Refining a minibinder against a bacterial PadR family regulator

The target is a bacterial DNA-binding transcriptional regulator of the PadR family. The site is a mostly helical surface, where aromatic side chains and small serines lie beside several lysines and a positively charged loop.

Target sequence: MMHITDSELLLLGLVAEMPRHGYELEQNIDTRGMREWTQVAFSSIYFVLGKLEKGGLVLAEAPINAKARKTFSITAAGREVLLEQTLAALGAYRPTFSSLLLGMVHWPILSRKAALDALAARLSSVSAEVERLEGLRRQRQPMPDHIELLFDFSATQLAAEHTWITTTLDYMRNKPWPTQQ

Starting binder, 75 residues: MTEEEEERLAKVLLEFAEEFEEADDEEDKEILVEGFLDFLKDMGDYEDFEEFFKKVGIPPEIAEYFKEVLEEKEE

Structure prediction before any mutation:
């Protein structure tokens, strides 16, 4: 079973929709708001295309004329990998870890005020992200169901973190604090 | 080039240099170089980049290499 990176899976799927060159991929990712769900650096798009080509998953097409940009199309092997890896991405659970957890592990090095002020700042950031995501969601209407569910999943995660921080700030207000310094 | 294009080229050049220095695999380094050259071709003709390369101090032999590759479209 061939496993590819998330960036490779993203670009492979975009190339499968139609042949594209690197500039079109950059514009497509931006206009479709894909940065909300993937960690694709634009400097990496050409590198990722190169990796896909070396792996035989896409093919660089001969330019229409001497000044035409290099266009990539998906191969039969690429379509098989796309199907397999899309199914795997949906079906395989892989835990993710937040640096928040490391902050909590080490928070005894901080005063109570510093730790709780930091969590309150995080809460403000999470609240702002909720509003930003909802604004983007409204702007993009109408959307297919699978994209709506993508927004719903993201909103559910933010709401859970918002609730946890709120509860934690209240719970820890009066609890004994570890000695620090 | 416009100011916006210059800023984009500078950003991509810095990211490329950083990725190239960090790469451990020679194959990845080759792919990075080929990808950067493809990026340059997608942005435009070498004439658009010449002033920028001089401004940031690209070694002349490197600049000439980029010029030759970009002008390889010939005609």

The binder meets the site with its first two helices. All structures and outcomes here come from computation, not from measurement. Each trial makes replacements in the parent, the best design so far, and is compared with it. Residues belong to the binder unless identified as the target's.

Trial 1 makes R8F/K73E. R8, in helix 1, forms a salt bridge with target E26, while K73 in helix 4 has no lasting contact. The result is predicted to bind about as well as the parent, which stays. F8 rests against target F42, and E73 grazes target A66. The new aromatic contact may roughly repay the lost charge pair.

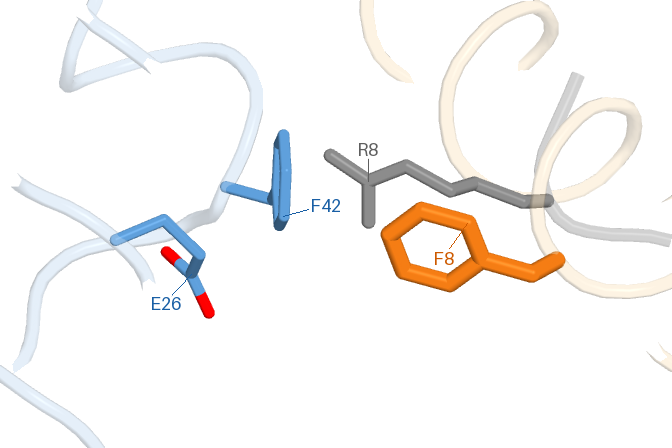
R8F beside target E26 and F42, with the old side chain gray, the new one orange and target residues blue. Dashes in these pictures mark polar contacts in a single prediction; the discussion ignores those that don't recur across predictions.

Trial 2 makes E15H/D42N. E15 in helix 1 brushes target S43. D42 in helix 2 hydrogen-bonds to target Y46 and holds target R69 through both a salt bridge and a backbone hydrogen bond. The predicted consequence is weaker binding. No reliable complex emerges, so there are no new contacts to inspect. Asparagine keeps aspartate's size but drops its charge, a plausible cost here, though H15 could also be responsible.

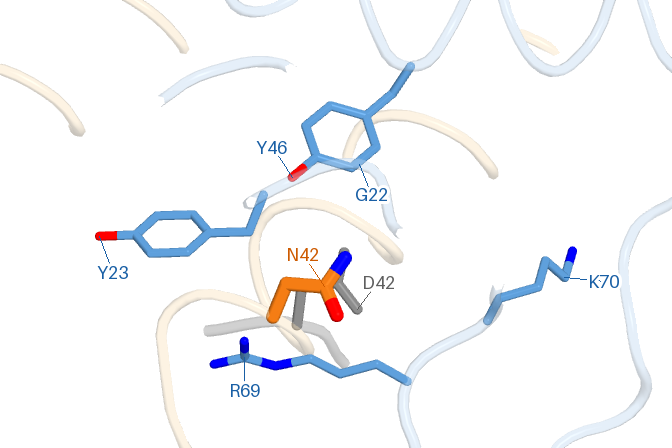
D42N with target G22, Y23, Y46, R69 and K70.

Trial 3 makes L32V/F39V in helix 2, where L32 leans on target F47 and F39 on target Y46. With these replacements, affinity will probably decrease. The binder cannot be placed with confidence. Valine is shorter than either residue and less suited to a helix, so it may leave both target rings poorly covered.

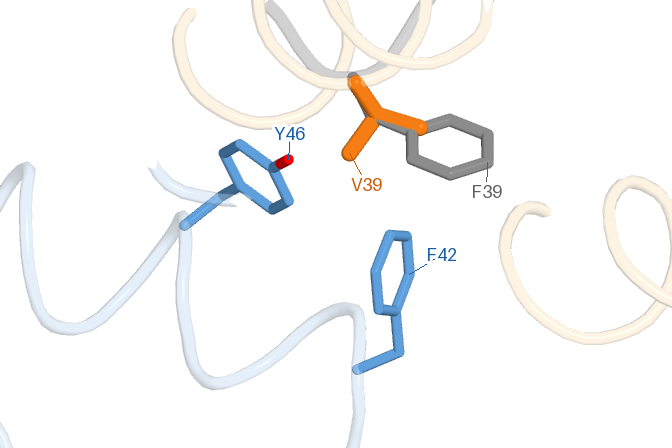
F39V near target F42 and Y46.

Trial 4 makes R8Y/G35A/E75S. R8 pairs with target E26, G35 in helix 2 just reaches target Y46, and the terminal E75 has no steady partner. Per the model, affinity probably changes little, and the parent is kept. Y8 lies against target E26 and F42, A35 meets target Y46, and S75 stays free. Both larger groups seem to fit, but added contact brings no clear gain.

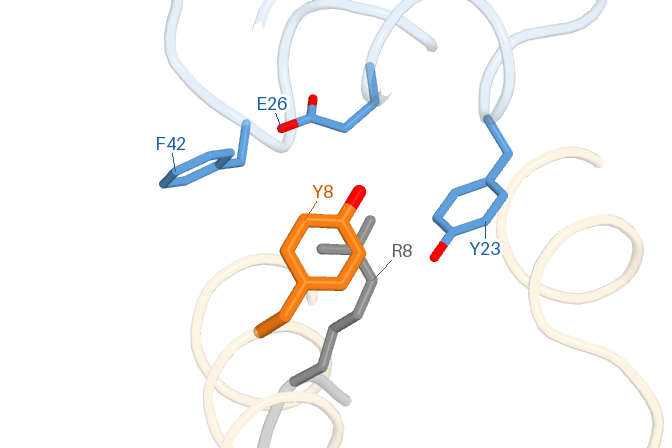
R8Y among target Y23, E26 and F42.

Trial 5 makes D28E/I31L in helix 2. D28 touches target F47 and forms a salt bridge with target K51, while I31 nestles among target F47, G50, K51 and K54. Relative to the parent, this is predicted to be a poorer binder. Its placement is uncertain. Both replacements preserve chemical character, which suggests that length or branching matters at one or both positions.

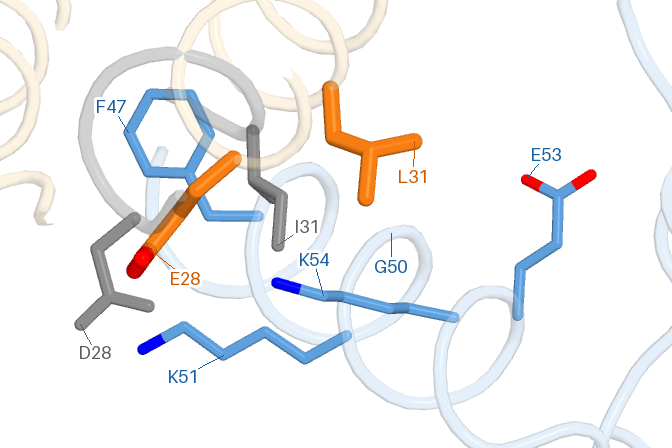
D28E/I31L facing target F47, G50, K51 and K54.

Trial 6 makes R8M/E19M in helix 1. R8 has its salt bridge to target E26, and E19 hydrogen-bonds to target S43 and S44. The computed consequence is much stronger binding, and this design becomes the parent. M8 settles on target F42, and M19 on target S43 and F47. D42 loses its salt bridge to target R69 but gains contact with target H21 and a hydrogen bond to the backbone of target G22. Flexible, nonpolar methionines probably cover the phenylalanines without the cost of stripping water from charged groups. Since other residues at position 8 reach target F42 without benefit, M19 may matter more, but neither replacement is tested alone.

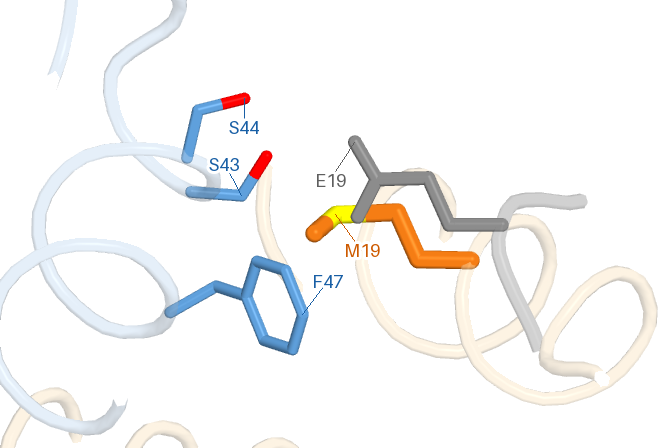
E19M beside target S43, S44 and F47.

Trial 7 makes K41F/D42I in helix 2. K41 touches target A66. D42 now contacts target H21, Y23, Y46 and R69, with hydrogen bonds that include the backbone of target G22 and Y23. Affinity is expected to fall sharply. The model finds no dependable binding arrangement. An isoleucine side chain cannot accept hydrogen bonds, a likely cause, although the bulky F41 may contribute.

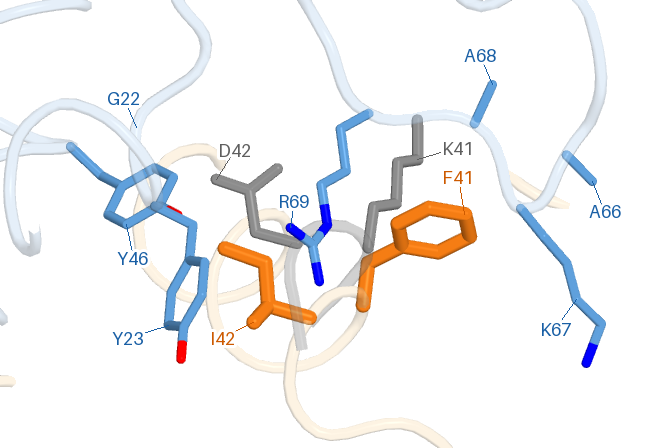
K41F/D42I near target G22, Y23, Y46, A66 and R69.

Trial 8 makes M8Y/F16V/E27D. M8 contacts target F42, F16 in helix 1 covers target S43 and Y46, and E27 in helix 2 skims target K54. The model indicates much lower affinity. Y8 still meets target F42 and D27 gains a salt bridge with target K54, but V16 only grazes target S43, and D42 loses its contacts with target H21 and G22. Tyrosine at position 8 is tolerated in trial 4, so the missing ring at position 16 is the leading suspect.

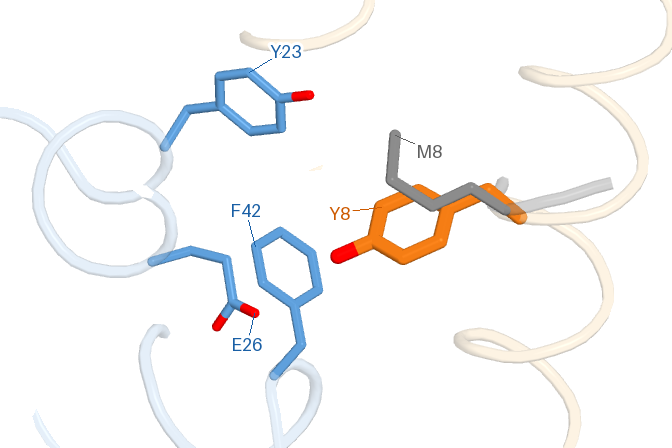
M8Y with target Y23, E26 and F42.

Trial 9 makes D28E/F39V. D28 sits against target F47 and pairs with target K51, while F39 spans target F42 and Y46. Compared with the parent, this is a far poorer binder in the prediction. No trustworthy complex is obtained. Each replacement has already appeared in a weakened design, again with a companion, so the longer acid, the lost ring or both could be at fault.

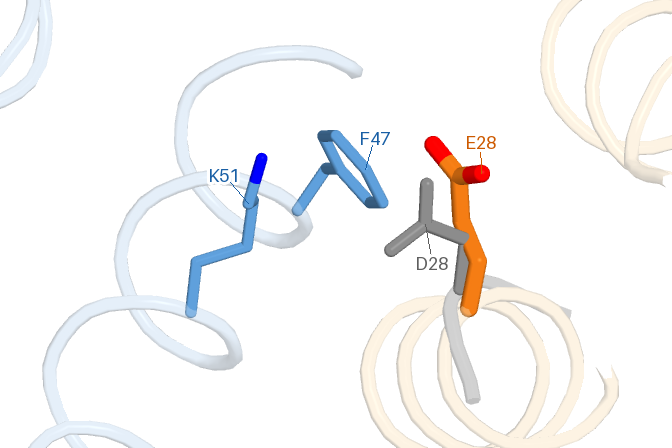
D28E next to target F47 and K51.

Trial 10 makes F16L/I31S/D38Q. F16 lies on target S43 and Y46, and I31 fills the patch around target G50. D38 in helix 2 touches target Y46 and forms a salt bridge with target K70. The expected consequence is greatly weakened binding. The binder's position is unresolved. Shrinking two hydrophobic residues, one to a polar serine, probably hollows out the interface, and the share of Q38 is unknown.

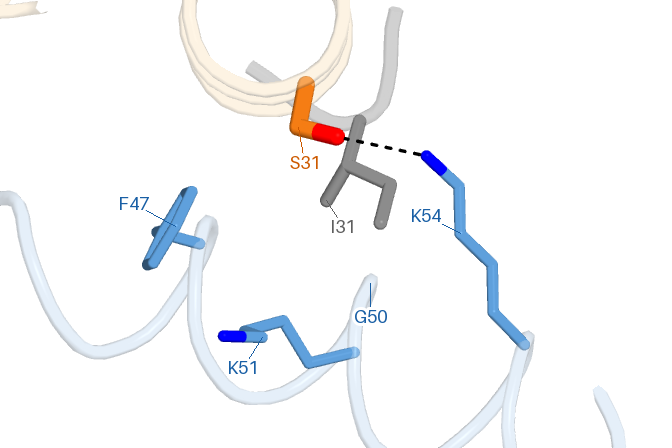
I31S opposite target F47, G50, K51 and K54.

Trial 11 makes E27K/I31L. E27 lightly touches target K54, and I31 contacts target F47, G50, K51 and K54. Affinity will probably decrease steeply. L31 keeps the same four neighbors, but K27 has no stable partner, F16 leaves target S43 and Y46, and M19 leaves target S43. Repulsion between lysines, or leucine's different shape, may shift the binder enough to loosen helix 1.

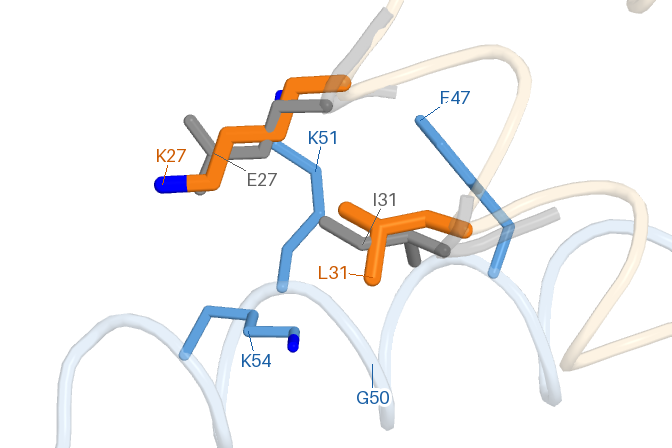
E27K/I31L with target F47, G50, K51 and K54.

Trial 12 makes M8T/V12P/I31K. M8 and V12 in helix 1 both touch target F42, V12 also meets target S43, and I31 occupies its patch beside target F47. Per the model, these replacements probably lower affinity a great deal. No convincing pose remains. Proline likely disrupts helix 1, and K31 would bring positive charge up to target K51 and K54. Either might suffice, whatever T8 does.

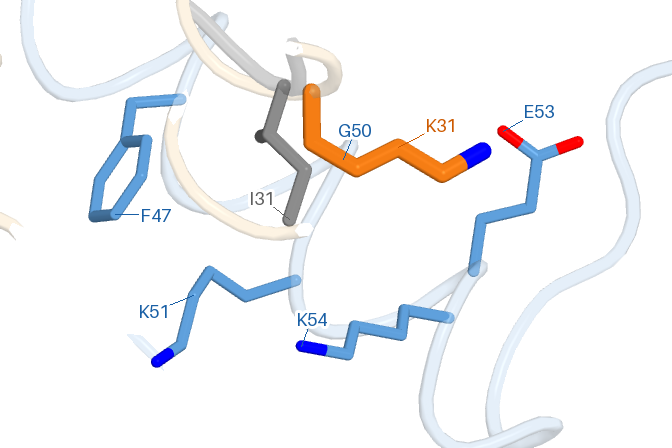
I31K near target F47, G50, K51 and K54.

Trial 13 makes L37I/D38N/D45V. L37 in helix 2 has no regular contact with the target. D38 touches target Y46 and pairs with target K70, and D45, in the following loop, pairs with target K67. The result is predicted to be a far better binder and becomes the parent. N38 still rests on target Y46 and K70, while I37 and V45 make no steady contact. Two salt bridges disappear, so the contacts do not explain the gain. Less crowding of negative charge around D42, or a better-settled helix and loop, is possible, but no single replacement can be credited.

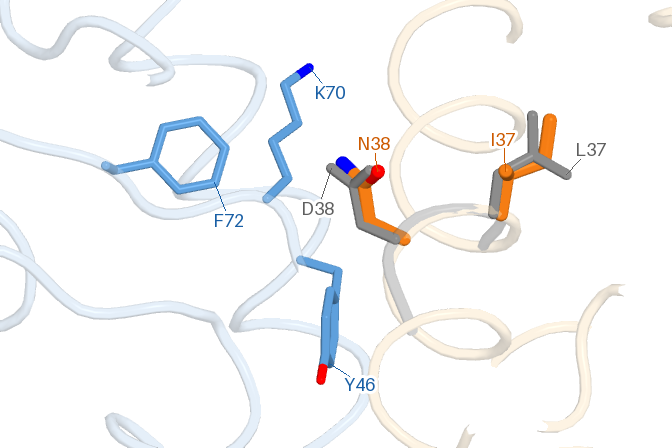
L37I/D38N beside target Y46, K70 and F72.

Trial 14 makes T2S/K73R/E74L. T2 near the amino terminus and K73 and E74 in helix 4 all lack persistent target contacts. In the model, binding is essentially preserved, and the parent stays. The new residues also remain off the interface, which probably explains the small effect.

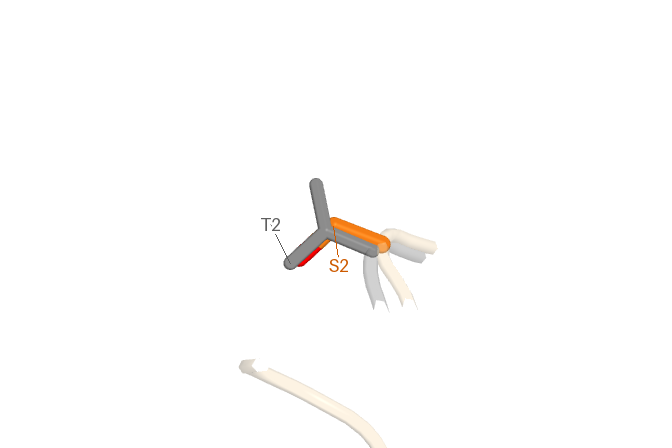
T2S, with no target residue close enough to be drawn.

Trial 15 makes M19Q/I62L. M19 lies against target S43 and F47, while I62 in helix 4 makes no sustained target contact. Affinity is expected to drop substantially. Q19 hydrogen-bonds to target S43 but no longer covers target F47, and M8 and F16 lose their packing against the target. Like the original glutamate, glutamine offers a hydrogen bond where nonpolar bulk seems more useful, though an internal effect of L62 cannot be excluded.

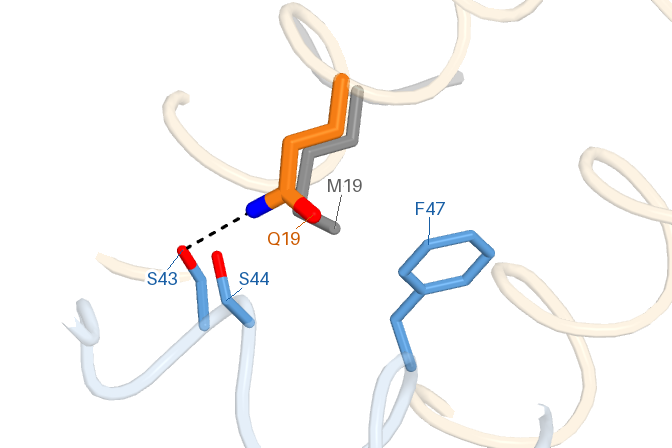
M19Q with target S43, S44 and F47.

The best design is that of trial 13, carrying R8M/E19M/L37I/D38N/D45V. It has a confidently modelled interface and is predicted to bind far better than the starting design.

Final sequence: MTEEEEEMLAKVLLEFAEMFEEADDEEDKEILVEGFINFLKDMGVYEDFEEFFKKVGIPPEIAEYFKEVLEEKEE

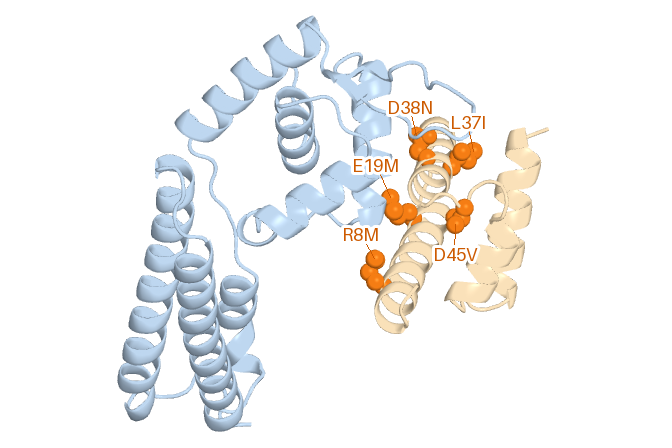
The final complex, with the target pale blue, the binder pale orange and side chains that differ from the start as orange spheres.

The predictions favor a broad hydrophobic face over target F42, Y46 and F47. Helix 1 supplies M8, V12, F16 and M19, and helix 2 supplies I31, L32 and F39. Position 8 appears to accept several large side chains, whereas the best results come with methionine at 19, isoleucine at 31 and phenylalanine at 16 and 39. Around this face, they favor aspartate at 42 for hydrogen bonds near target G22, Y23 and Y46, aspartate at 28 for target K51, and an acid at 27 for target K54. Neutral residues at 38 and 45 are favored as part of a set with I37, so not every salt bridge needs keeping.

Although replacements are only tested in groups, the predictions argue against shrinking the hydrophobic residues, making position 19 polar, replacing D42, putting proline in helix 1, or pointing lysines at the target's own. Even conservative replacements at 28 and 31 call for caution, and those tried at the chain ends offer little.